User: One arginine catches my eye on this target. It sits at the edge of a mostly greasy helical face, and a tyrosine from my nanobody lies against it. The target is a STAS domain-containing protein from Dactylosporangium, and I want to learn what improves a binder here.
Target sequence: MGSDLTADREVTRGGPGPVRVTVRLRGLVDLGTQPILERALDEALAVRDVGEIEVDLSGLTLLDSTGIATILHAYRRGATRHIRVRAHGSTGMVHRVLDITGVLAVLTAED
Starting nanobody: EVQLVESGGGLVQAGGSLRLSCVASGITISGQILAWYRQPPGNERDWVATIVEDYTLYADSVKGRFTVSRDNAKNTLYLQMNSLEPEDTATYYCWDVGSDIWGQGTLVTVSS

Here is the predicted structure of the unmutated complex.
Amino acid sequence: MGSDLTADREVTRGGPGPVRVTVRLRGLVDLGTQPILERALDEALAVRDVGEIEVDLSGLTLLDSTGIATILHAYRRGATRHIRVRAHGSTGMVHRVLDITGVLAVLTAED
Amino acid sequence: EVQLVESGGGLVQAGGSLRLSCVASGITISGQILAWYRQPPGNERDWVATIVEDYTLYADSVKGRFTVSRDNAKNTLYLQMNSLEPEDTATYYCWDVGSDIWGQGTLVTVSS
């Protein structure tokens, strides 16, 4: 059995748009797994010429306050470097919490 | 038992300021996700602001005018509202996401 959270990175280069990094999450984000999420987002932000980071939440069954704060931290760090950090694919209770807290609106906002 | 009590609402002229308070009991607000919502007369509740750890988020309609904060020692959530407009007239509610508890609300009326 692997860790309770996995994060898989895919980098898209060579198209007409900015370099995009997709971070796909599966499992649960809590205090114990938060470092895995933090490292994945730090690595995405460190990709050369990255302009866009998409966090795919479709595989998550739990996202607690520490996980939400970690994503918001990456969002703010990206904004200072003109890197757009967005999230998509949340379902169930994860989606409900993100929606009712206004976090989803921030992470899905169009410019 | 968890209880949230809002206060600080009232009648204010357009351009004025108010500070709302939400005192919590039965929980410690540090580490919680806390939000302000408002319900304009005859309308649904609209999200206003959220505080997550040290991060604050705002609805576009209030950005730059409203500030959410908390004082963990007083177990109190605040909403500082500046440059108030008639469209800000609503009952304002604080909400603790973890316990799913809402306060009873405090009415803010902004006159032109």

Expert: The arginine is the target's Arg76, and the tyrosine is the binder's Tyr55, in CDR2. Numbering simply runs along each chain, not by an antibody scheme. Structures and binding effects alike are computed, the latter judged in silico from how a model rates the interface; nothing is measured. The starting design is our first reference, and each step is compared with the best design so far.

User: First, I33T + L57W. Ile33, in CDR1, packs against the target's Ser65 and Thr101, while Leu57, in CDR2, covers its Leu72, Val103 and Val106. Is the double variant worth pursuing for binding?

Expert: No, it is predicted to bind worse, so the reference stands. The model finds no reliable placement for either new side chain, leaving no contacts to compare. Threonine is smaller and more polar than isoleucine, which may cost greasy contact, but the pair can't be separated.

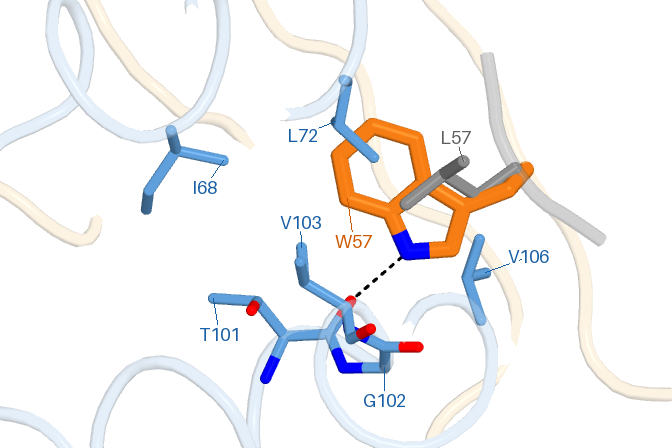
Close-up of L57W, with the old side chain in gray, the new one in orange, and target residues including Leu72, Val103 and Val106 in blue. Here and below, any dashes link polar atoms that lie close in one sampled model; the text follows the consensus of the predictions, so the two can differ.

User: Next, I33M + G98N on the same reference. Ile33 touches the target's Ser65 and Thr101; Gly98, in CDR3, makes no steady contact. Is predicted binding preserved, improved or reduced?

Expert: Improved, by prediction, and this becomes the new reference. Met33 rests on the target's Ile68 and Thr101, while the binder's Val52 shifts from Ile68 to Ser65. Asn98 still touches nothing steadily. Methionine's long, greasy side chain probably suits this patch, though Asn98 could contribute too.

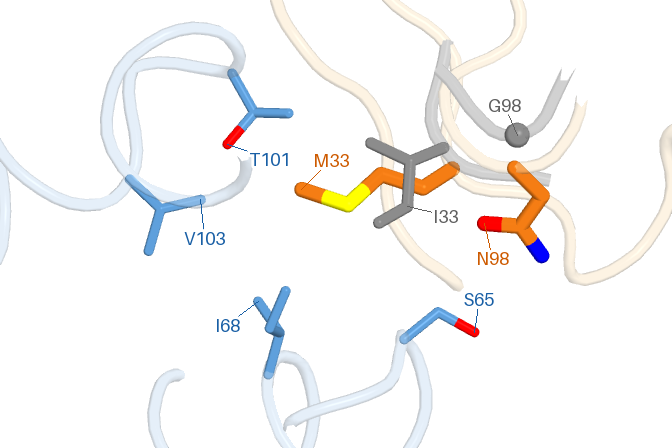
Close-up of I33M and G98N near the target's Ser65, Ile68, Thr101 and Val103.

User: Now three CDR2 replacements: V52T + E53S + Y55F. Val52 lies on the target's Ser65 and Glu53 on its Ala69. Tyr55 spans Ala69, Leu72, His73 and Arg76, with a hydrogen bond to His73. May I ask whether this variant is expected to bind more or less avidly than the reference?

Expert: Less avidly, by prediction; the reference stays. Phe55 keeps the target's Leu72, His73 and Arg76 but loses Ala69 and the hydrogen bond. Thr52 only grazes Ala69, and Ser53 reaches nothing steadily, though Met33 gains Ser65. The smaller Ser53 and more polar Thr52 probably grip less well, but the three changes arrive together.

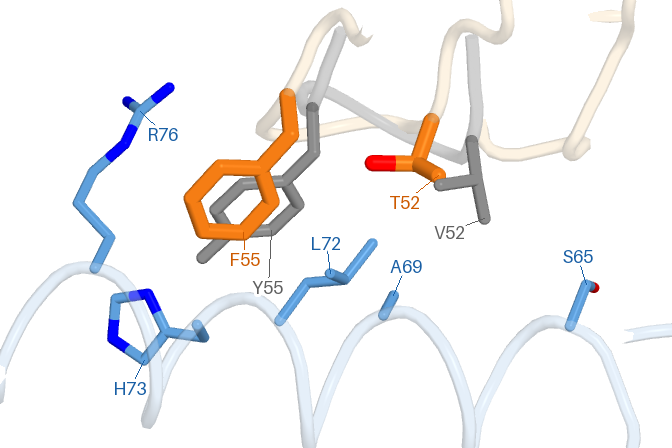
Close-up of Y55F and V52T beside the target's Ser65, Ala69, Leu72, His73 and Arg76.

User: Then M33S + V52S + E53W. Met33 covers the target's Ile68 and Thr101, Val52 its Ser65, and Glu53 its Ala69. Could you estimate whether this strengthens, weakens or preserves binding?

Expert: It weakens binding greatly, by this estimate, and the reference is unchanged. None of the three new side chains can be placed with confidence. Swapping two greasy residues for small, polar serines is a plausible cause, but the effect of Trp53 can't be separated from theirs.

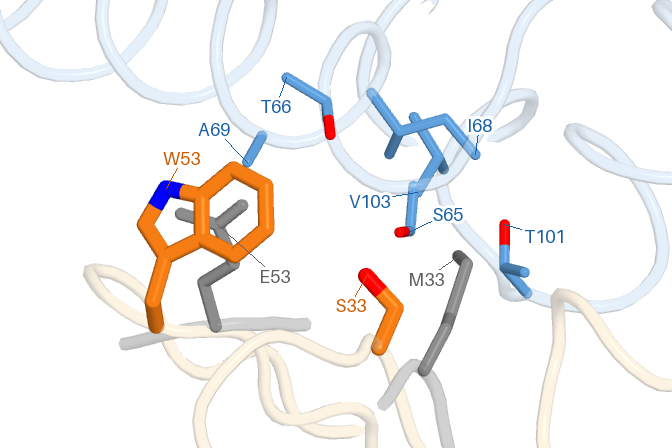
Close-up of E53W and M33S near target residues including Ser65, Ile68, Ala69 and Thr101.

User: Moving to CDR3: V97I + D100A. The binder's Val97 packs against the target's Thr101, and Asp100 has no steady contact. Is this variant worth pursuing for binding?

Expert: Not for binding; the prediction is about the same, and the reference is kept. Ile97 now leans on the target's own Val97 instead of Thr101, and Leu57 loses Leu72. Ala100 remains free of contact. Valine and isoleucine are both greasy and similar in size, which may be why little changes.

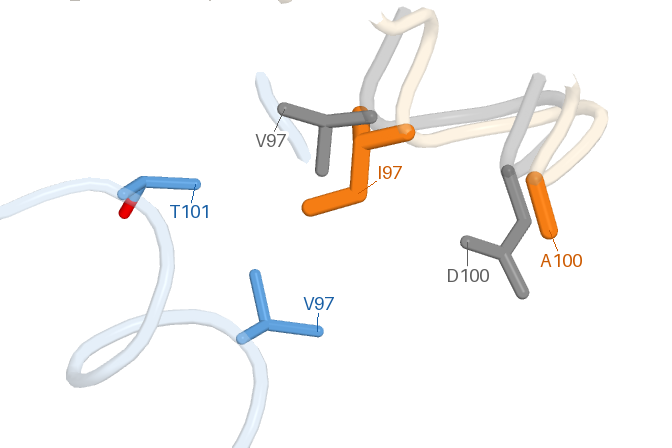
Close-up of V97I and D100A beside the target's Val97 and Thr101.

User: Back to CDR2 with E53Y + L57E. Glu53 touches the target's Ala69, and Leu57 sits on Leu72, Val103 and Val106. Is predicted binding preserved, improved or reduced?

Expert: Reduced, by prediction, so the reference stays. Neither new residue has a trustworthy position in the model. Glu57 would bring a negative charge to a greasy patch, a likely penalty, although Tyr53 may share the blame.

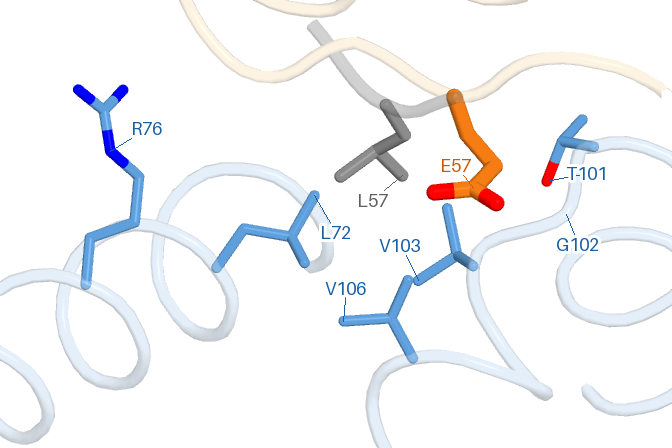
Close-up of L57E near target residues including Leu72, Val103 and Val106.

User: What about Y55K + L57Q? Tyr55 covers the target's Ala69, Leu72, His73 and Arg76 and hydrogen-bonds to His73; Leu57 packs on Leu72, Val103 and Val106. Is the pair expected to bind more or less avidly than the reference?

Expert: Far less avidly, by prediction, and nothing carries forward. The model is unsure where both side chains go. Lys55 would put a positive charge near the target's positive Arg76, and Gln57 would put a polar group against greasy residues. Either could hurt; the step doesn't say which dominates.

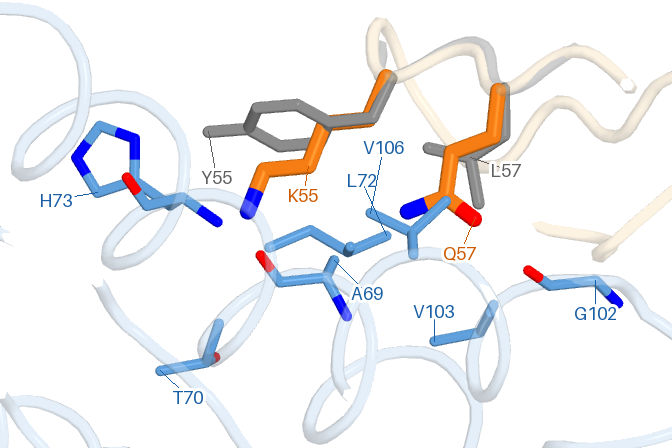
Close-up of L57Q and Y55K, laid onto the earlier design's pose, near target residues including Ala69, Leu72, His73 and Val103.

User: Consider G31S + Y55F. Gly31, in CDR1, just brushes the target's Ser65. Tyr55 has the same contacts as before, including its hydrogen bond to His73. What is your best estimate: stronger, weaker or preserved binding?

Expert: Much stronger, by this estimate, and this is the new reference. Phe55 keeps the target's Leu72, His73 and Arg76 without tyrosine's hydrogen bond. Around it, Glu53 now hydrogen-bonds to His73, Asp54 forms a salt bridge with Arg76, and Met33 gains Ser65. Val52 loses Ser65, Leu57 loses Leu72, and Ser31 has no steady contact. The new pairing of opposite charges may help, but the two replacements can't be credited separately.

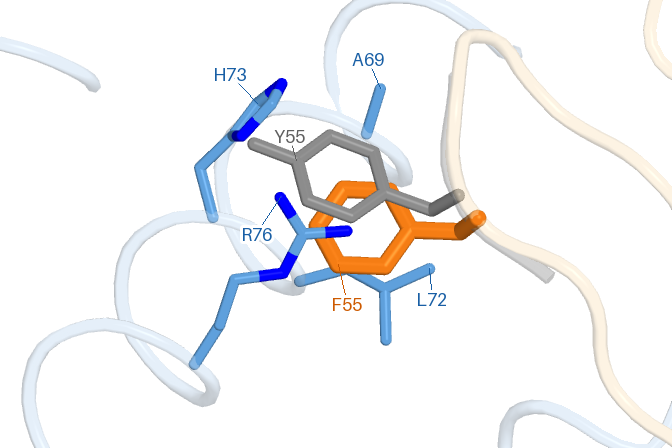
Close-up of Y55F against the target's Ala69, Leu72, His73 and Arg76.

User: On that reference, T50N + V52G. Thr50's side chain hydrogen-bonds to the backbone of the target's Thr101 and packs on that residue. Val52 lightly touches Ser65, Ala69 and Leu72. Is it worth pursuing for binding?

Expert: No, it is predicted to bind much worse; the reference holds. The model offers no dependable pose for Asn50 or Gly52. Glycine has no side chain to replace valine's greasy surface, a probable loss, but Asn50 is an equally open suspect.

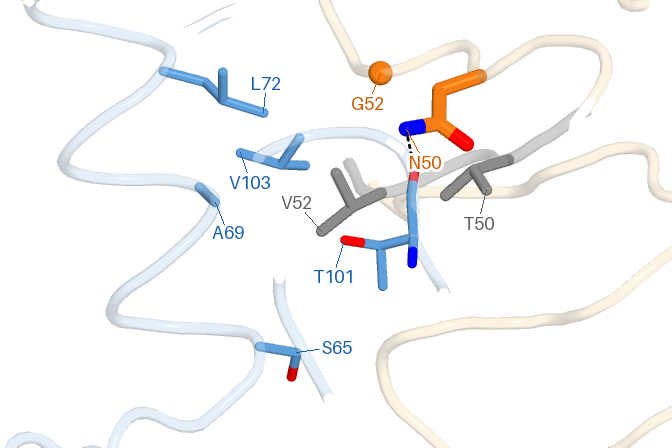
Close-up of T50N and V52G near the target's Ser65, Ala69, Leu72, Thr101 and Val103.

User: Next, T28N + F55I + V97I. Thr28 makes no steady contact, Phe55 covers the target's Leu72, His73 and Arg76, and the binder's Val97 packs on Thr101. Is predicted binding preserved, improved or reduced?

Expert: Preserved, more or less, by prediction, so the reference remains. Ile55 holds the target's Leu72 and His73 but releases Arg76; Ile97 stays on Thr101, and Val52 gains Ala69. Asn28 touches nothing steadily. Ile55 is still greasy, which probably limits the cost of losing the aromatic ring.

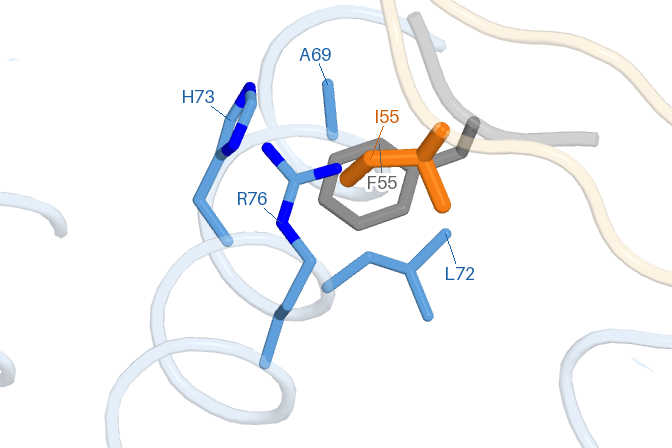
Close-up of F55I beside the target's Ala69, Leu72, His73 and Arg76.

User: How about M33L + F55I + D100N? Met33 touches the target's Ser65, Ile68 and Thr101; Phe55 covers Leu72, His73 and Arg76; Asp100 is free of steady contact. Would you expect more or less avid binding than the reference?

Expert: Less avid, by prediction, and the reference stays. Leu33 keeps only the target's Thr101, Ile55 keeps Leu72 and His73, and Val52 gains Ala69. Asn98 loses its hydrogen bond to Ser65, while Asn100 contacts nothing. Leucine's shorter side chain may cover less of the patch than methionine's, but this combination doesn't prove it.

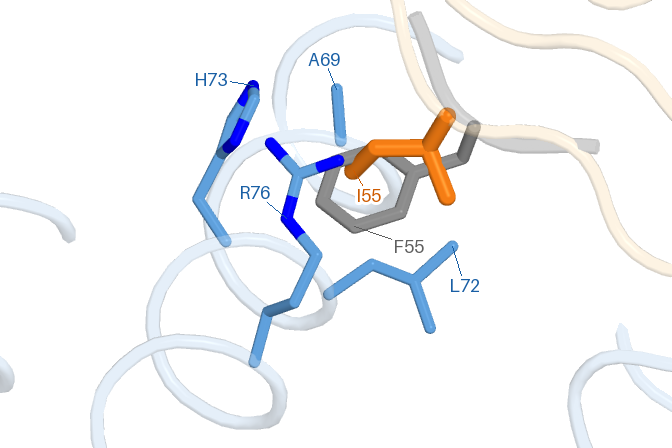
Close-up of F55I, as paired with M33L and D100N, beside the target's Ala69, Leu72, His73 and Arg76.

User: Now E53A + L57A. Glu53 packs on the target's Ala69 and hydrogen-bonds to His73, while Leu57 packs on Val103 and Val106. Does your estimate say stronger, weaker or preserved?

Expert: Much weaker, by this estimate, with no change of reference. Ala53 and Ala57 keep only faint touches, on the target's Ala69 and Val106. The Asp54–Arg76 salt bridge disappears, Met33 loses Ser65, and Phe55 trades His73 for Tyr75 and Val106. Val52 does gain Ala69. Alanine is probably too small to fill either place, though the shares are unknown.

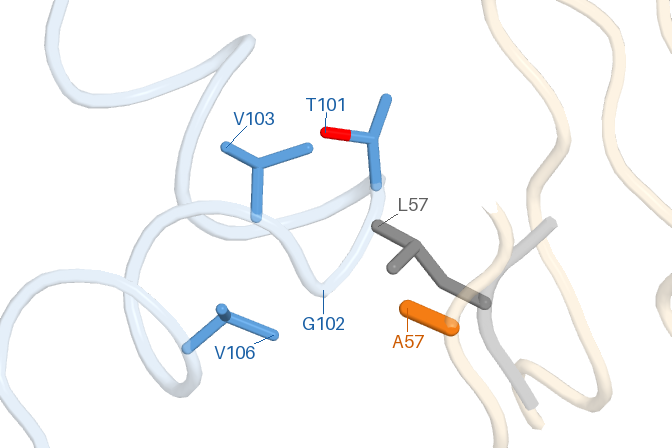
Close-up of L57A near the target's Thr101, Gly102, Val103 and Val106.

User: Try L57W + N98K. Leu57 covers the target's Val103 and Val106, and Asn98 hydrogen-bonds to Ser65. Is this one worth pursuing for binding?

Expert: Not on binding grounds; it is predicted to be about equal, so the reference stays. Trp57 spans the target's Leu72, Gly102, Val103 and Val106, and its side chain hydrogen-bonds to the backbone of Thr101 and Gly102. Lys98 has no steady contact. The gain at 57 may offset the loss at 98.

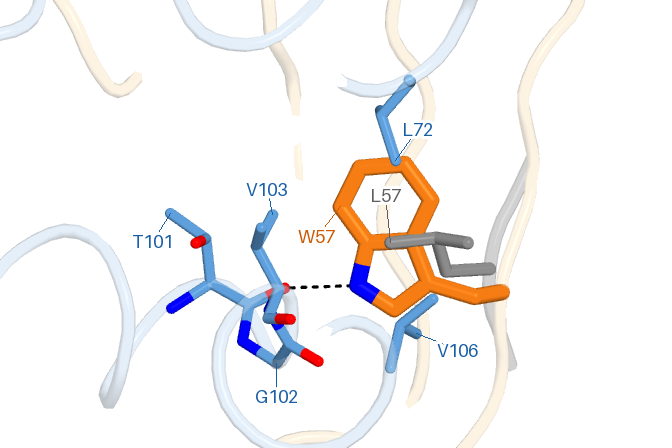
Close-up of L57W beside the target's Leu72, Thr101, Gly102, Val103 and Val106.

User: Then S31Q + T50N. Ser31 has no steady contact; Thr50 packs on the target's Thr101 and bonds to its backbone through the side chain. Is predicted binding preserved, improved or reduced?

Expert: Sharply reduced, by prediction; the reference is retained. Yet Asn50 keeps both kinds of contact with the target's Thr101, Gln31 lightly touches Ser65, and Val52 gains Ala69. These contacts don't explain the drop.

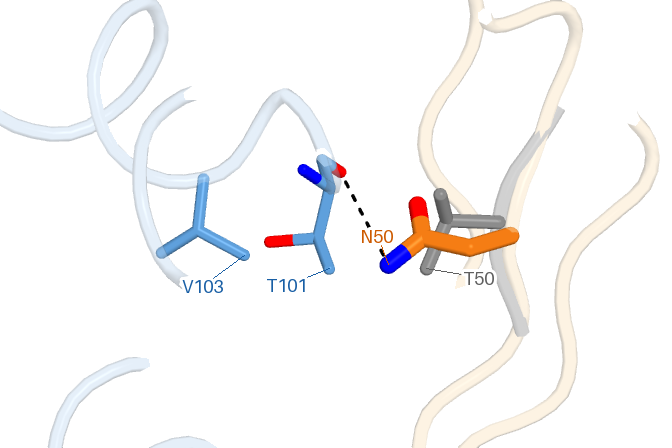
Close-up of T50N near the target's Thr101 and Val103.

User: What of F55L + N98L? Phe55 covers the target's Leu72, His73 and Arg76, and Asn98 hydrogen-bonds to Ser65. Is it expected to bind more or less avidly than the reference?

Expert: Much less avidly, by prediction, so the reference stands. Leu55 actually touches the target's Ala69, Leu72, His73 and Arg76, and Leu57 regains Leu72. Leu98 merely brushes Ser65, because its side chain can't hydrogen-bond. That loss alone is a thin explanation, since N98K also gave it up without a predicted drop when paired with L57W.

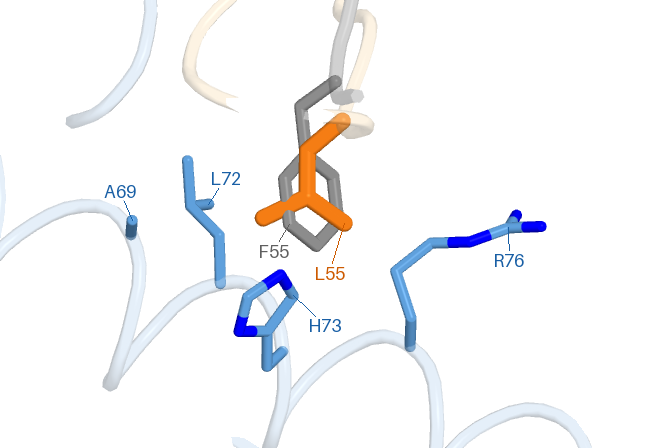
Close-up of F55L beside the target's Ala69, Leu72, His73 and Arg76.

User: Next, E53Y + W95Y. Glu53 packs on the target's Ala69 and hydrogen-bonds to His73; Trp95, in CDR3, packs on Ile100 and Thr101. What is your estimate?

Expert: Weaker binding, by this estimate, and the reference remains. Tyr53 moves to the target's Ser65 and Thr66, while Tyr95 keeps Ile100 but not Thr101. Met33 also loses Thr101, and Asn98 loses its bond to Ser65. Tyrosine is smaller than tryptophan, which may explain the thinner CDR3 contact, but either replacement could drive the result.

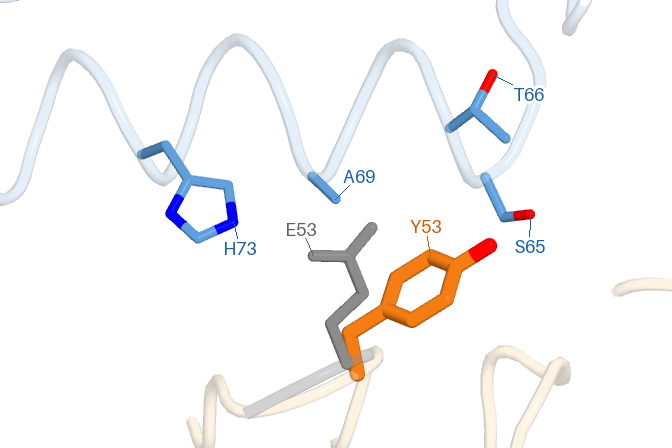
Close-up of E53Y near the target's Ser65, Thr66, Ala69 and His73.

User: Consider M33F + F55Y. Met33 covers the target's Ser65, Ile68 and Thr101; Phe55 covers Leu72, His73 and Arg76. Is the variant worth pursuing for binding?

Expert: No, it is predicted to bind worse, and the reference is unchanged. Phe33 adds the target's Val97, and Tyr55 adds Ala69 and a hydrogen bond to His73. Val52 gains Ile68, Leu57 gains Leu72, and Thr56's backbone bonds to Arg76. But Glu53 loses His73, Asp54 loses its salt bridge with Arg76, and Asn98 loses Ser65. Those polar losses may outweigh the added contacts.

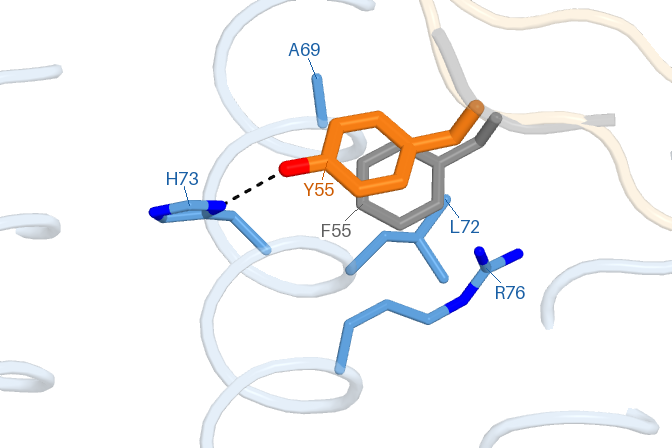
Close-up of F55Y beside the target's Ala69, Leu72, His73 and Arg76.

User: Now V52I + F55V. Val52 only grazes the target's Ser65, Ala69 and Leu72; Phe55 covers Leu72, His73 and Arg76. Is predicted binding preserved, improved or reduced?

Expert: Roughly preserved, by prediction, so no new reference. Ile52 packs on the target's Ser65 and Ile68, and Val55 on Ala69, Leu72 and His73. Met33 swaps Thr101 for Val97, Glu53 moves its hydrogen bond from His73 to Ser65, and Asp54 loses Arg76. Added greasy contact may compensate for the lost salt bridge.

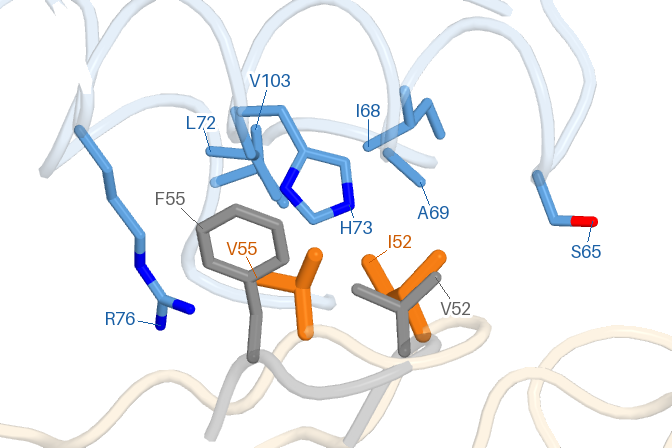
Close-up of F55V and V52I near target residues including Ser65, Ile68, Leu72, His73 and Arg76.

User: And Q32H + F55I + D100A? Gln32, in CDR1, and Asp100 have no steady contact; Phe55 covers the target's Leu72, His73 and Arg76. Is it expected to bind more or less avidly than the reference?

Expert: More avidly, by prediction, and it becomes the reference. Ile55 keeps all three of Phe55's target contacts, and Val52 gains Ala69. Thr50 stops packing on Thr101 but keeps its hydrogen bond to that residue's backbone. His32 and Ala100 touch nothing steadily, so the contacts don't clearly explain the gain.

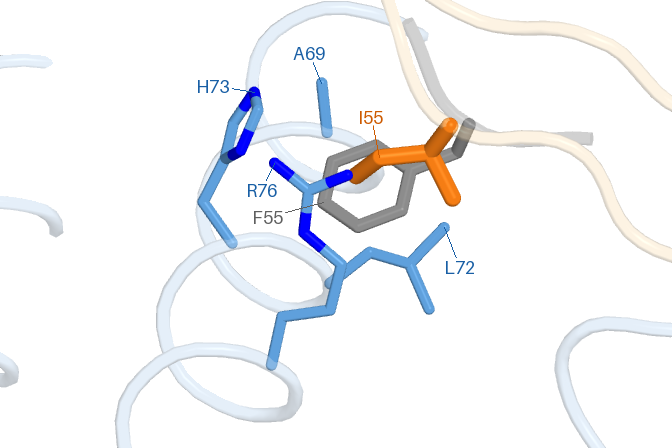
Close-up of F55I, as paired with Q32H and D100A, beside the target's Ala69, Leu72, His73 and Arg76.

User: So where does that leave us, and what does this target want from a binder?

Expert: That last variant is the best overall, predicted to bind far better than the starting design. It carries G31S, Q32H, I33M, Y55I, G98N and D100A.
Final design: EVQLVESGGGLVQAGGSLRLSCVASGITISSHMLAWYRQPPGNERDWVATIVEDITLYADSVKGRFTVSRDNAKNTLYLQMNSLEPEDTATYYCWDVNSAIWGQGTLVTVSS

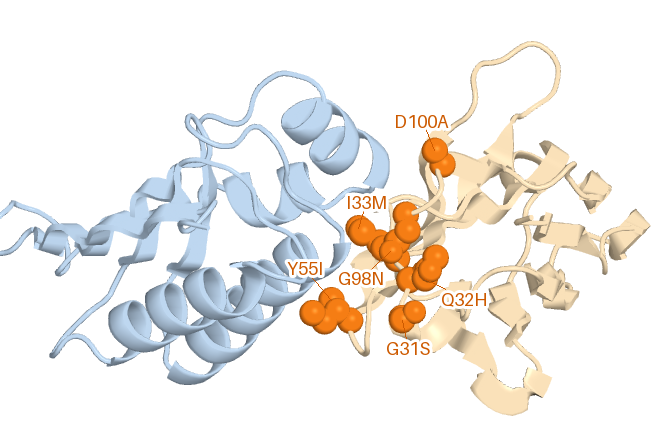
The whole final complex, target in pale blue and binder in pale orange, with side chains that differ from the start as orange spheres.

The predictions favor a greasy core with a few polar anchors. At binder position 57, they favor a large hydrophobic side chain against the target's Val103 and Val106: leucine serves, and tryptophan held level in one pair. Alanine, glutamate and glutamine appear only in weaker variants. At 33, methionine fares best over Ser65, Ile68 and Thr101; serine, threonine, leucine and phenylalanine all sit in losing combinations.

Position 55 needs a greasy residue facing Leu72 and His73. Phenylalanine and isoleucine both appear in improvements, and valine held level, but leucine came with a large drop, so greasiness alone isn't enough. Lysine near Arg76 looks risky. At 52, valine or isoleucine is favored over glycine, serine or threonine.

For polar anchors, keep Glu53 near His73 and Asp54 opposite Arg76. Every replacement of Glu53 came in a weaker combination; Asp54 was never replaced, and its salt bridge was once lost without a predicted penalty. Keep Thr50 at the backbone of Thr101, since asparagine came with large drops twice, each time with a partner. Asn98 can reach Ser65, though lysine was tolerated there alongside Trp57.

Trp95 is best left over Ile100, with tyrosine its only tested and weaker alternative, again in a pair. Tyr37 and Trp47 bond to the target's backbone at Ile100 and Thr101 but were never varied. Position 97 accepts valine or isoleucine. Above all, avoid small, polar or charged side chains on the greasy patch, and treat these lessons as tentative, because every step changed more than one residue.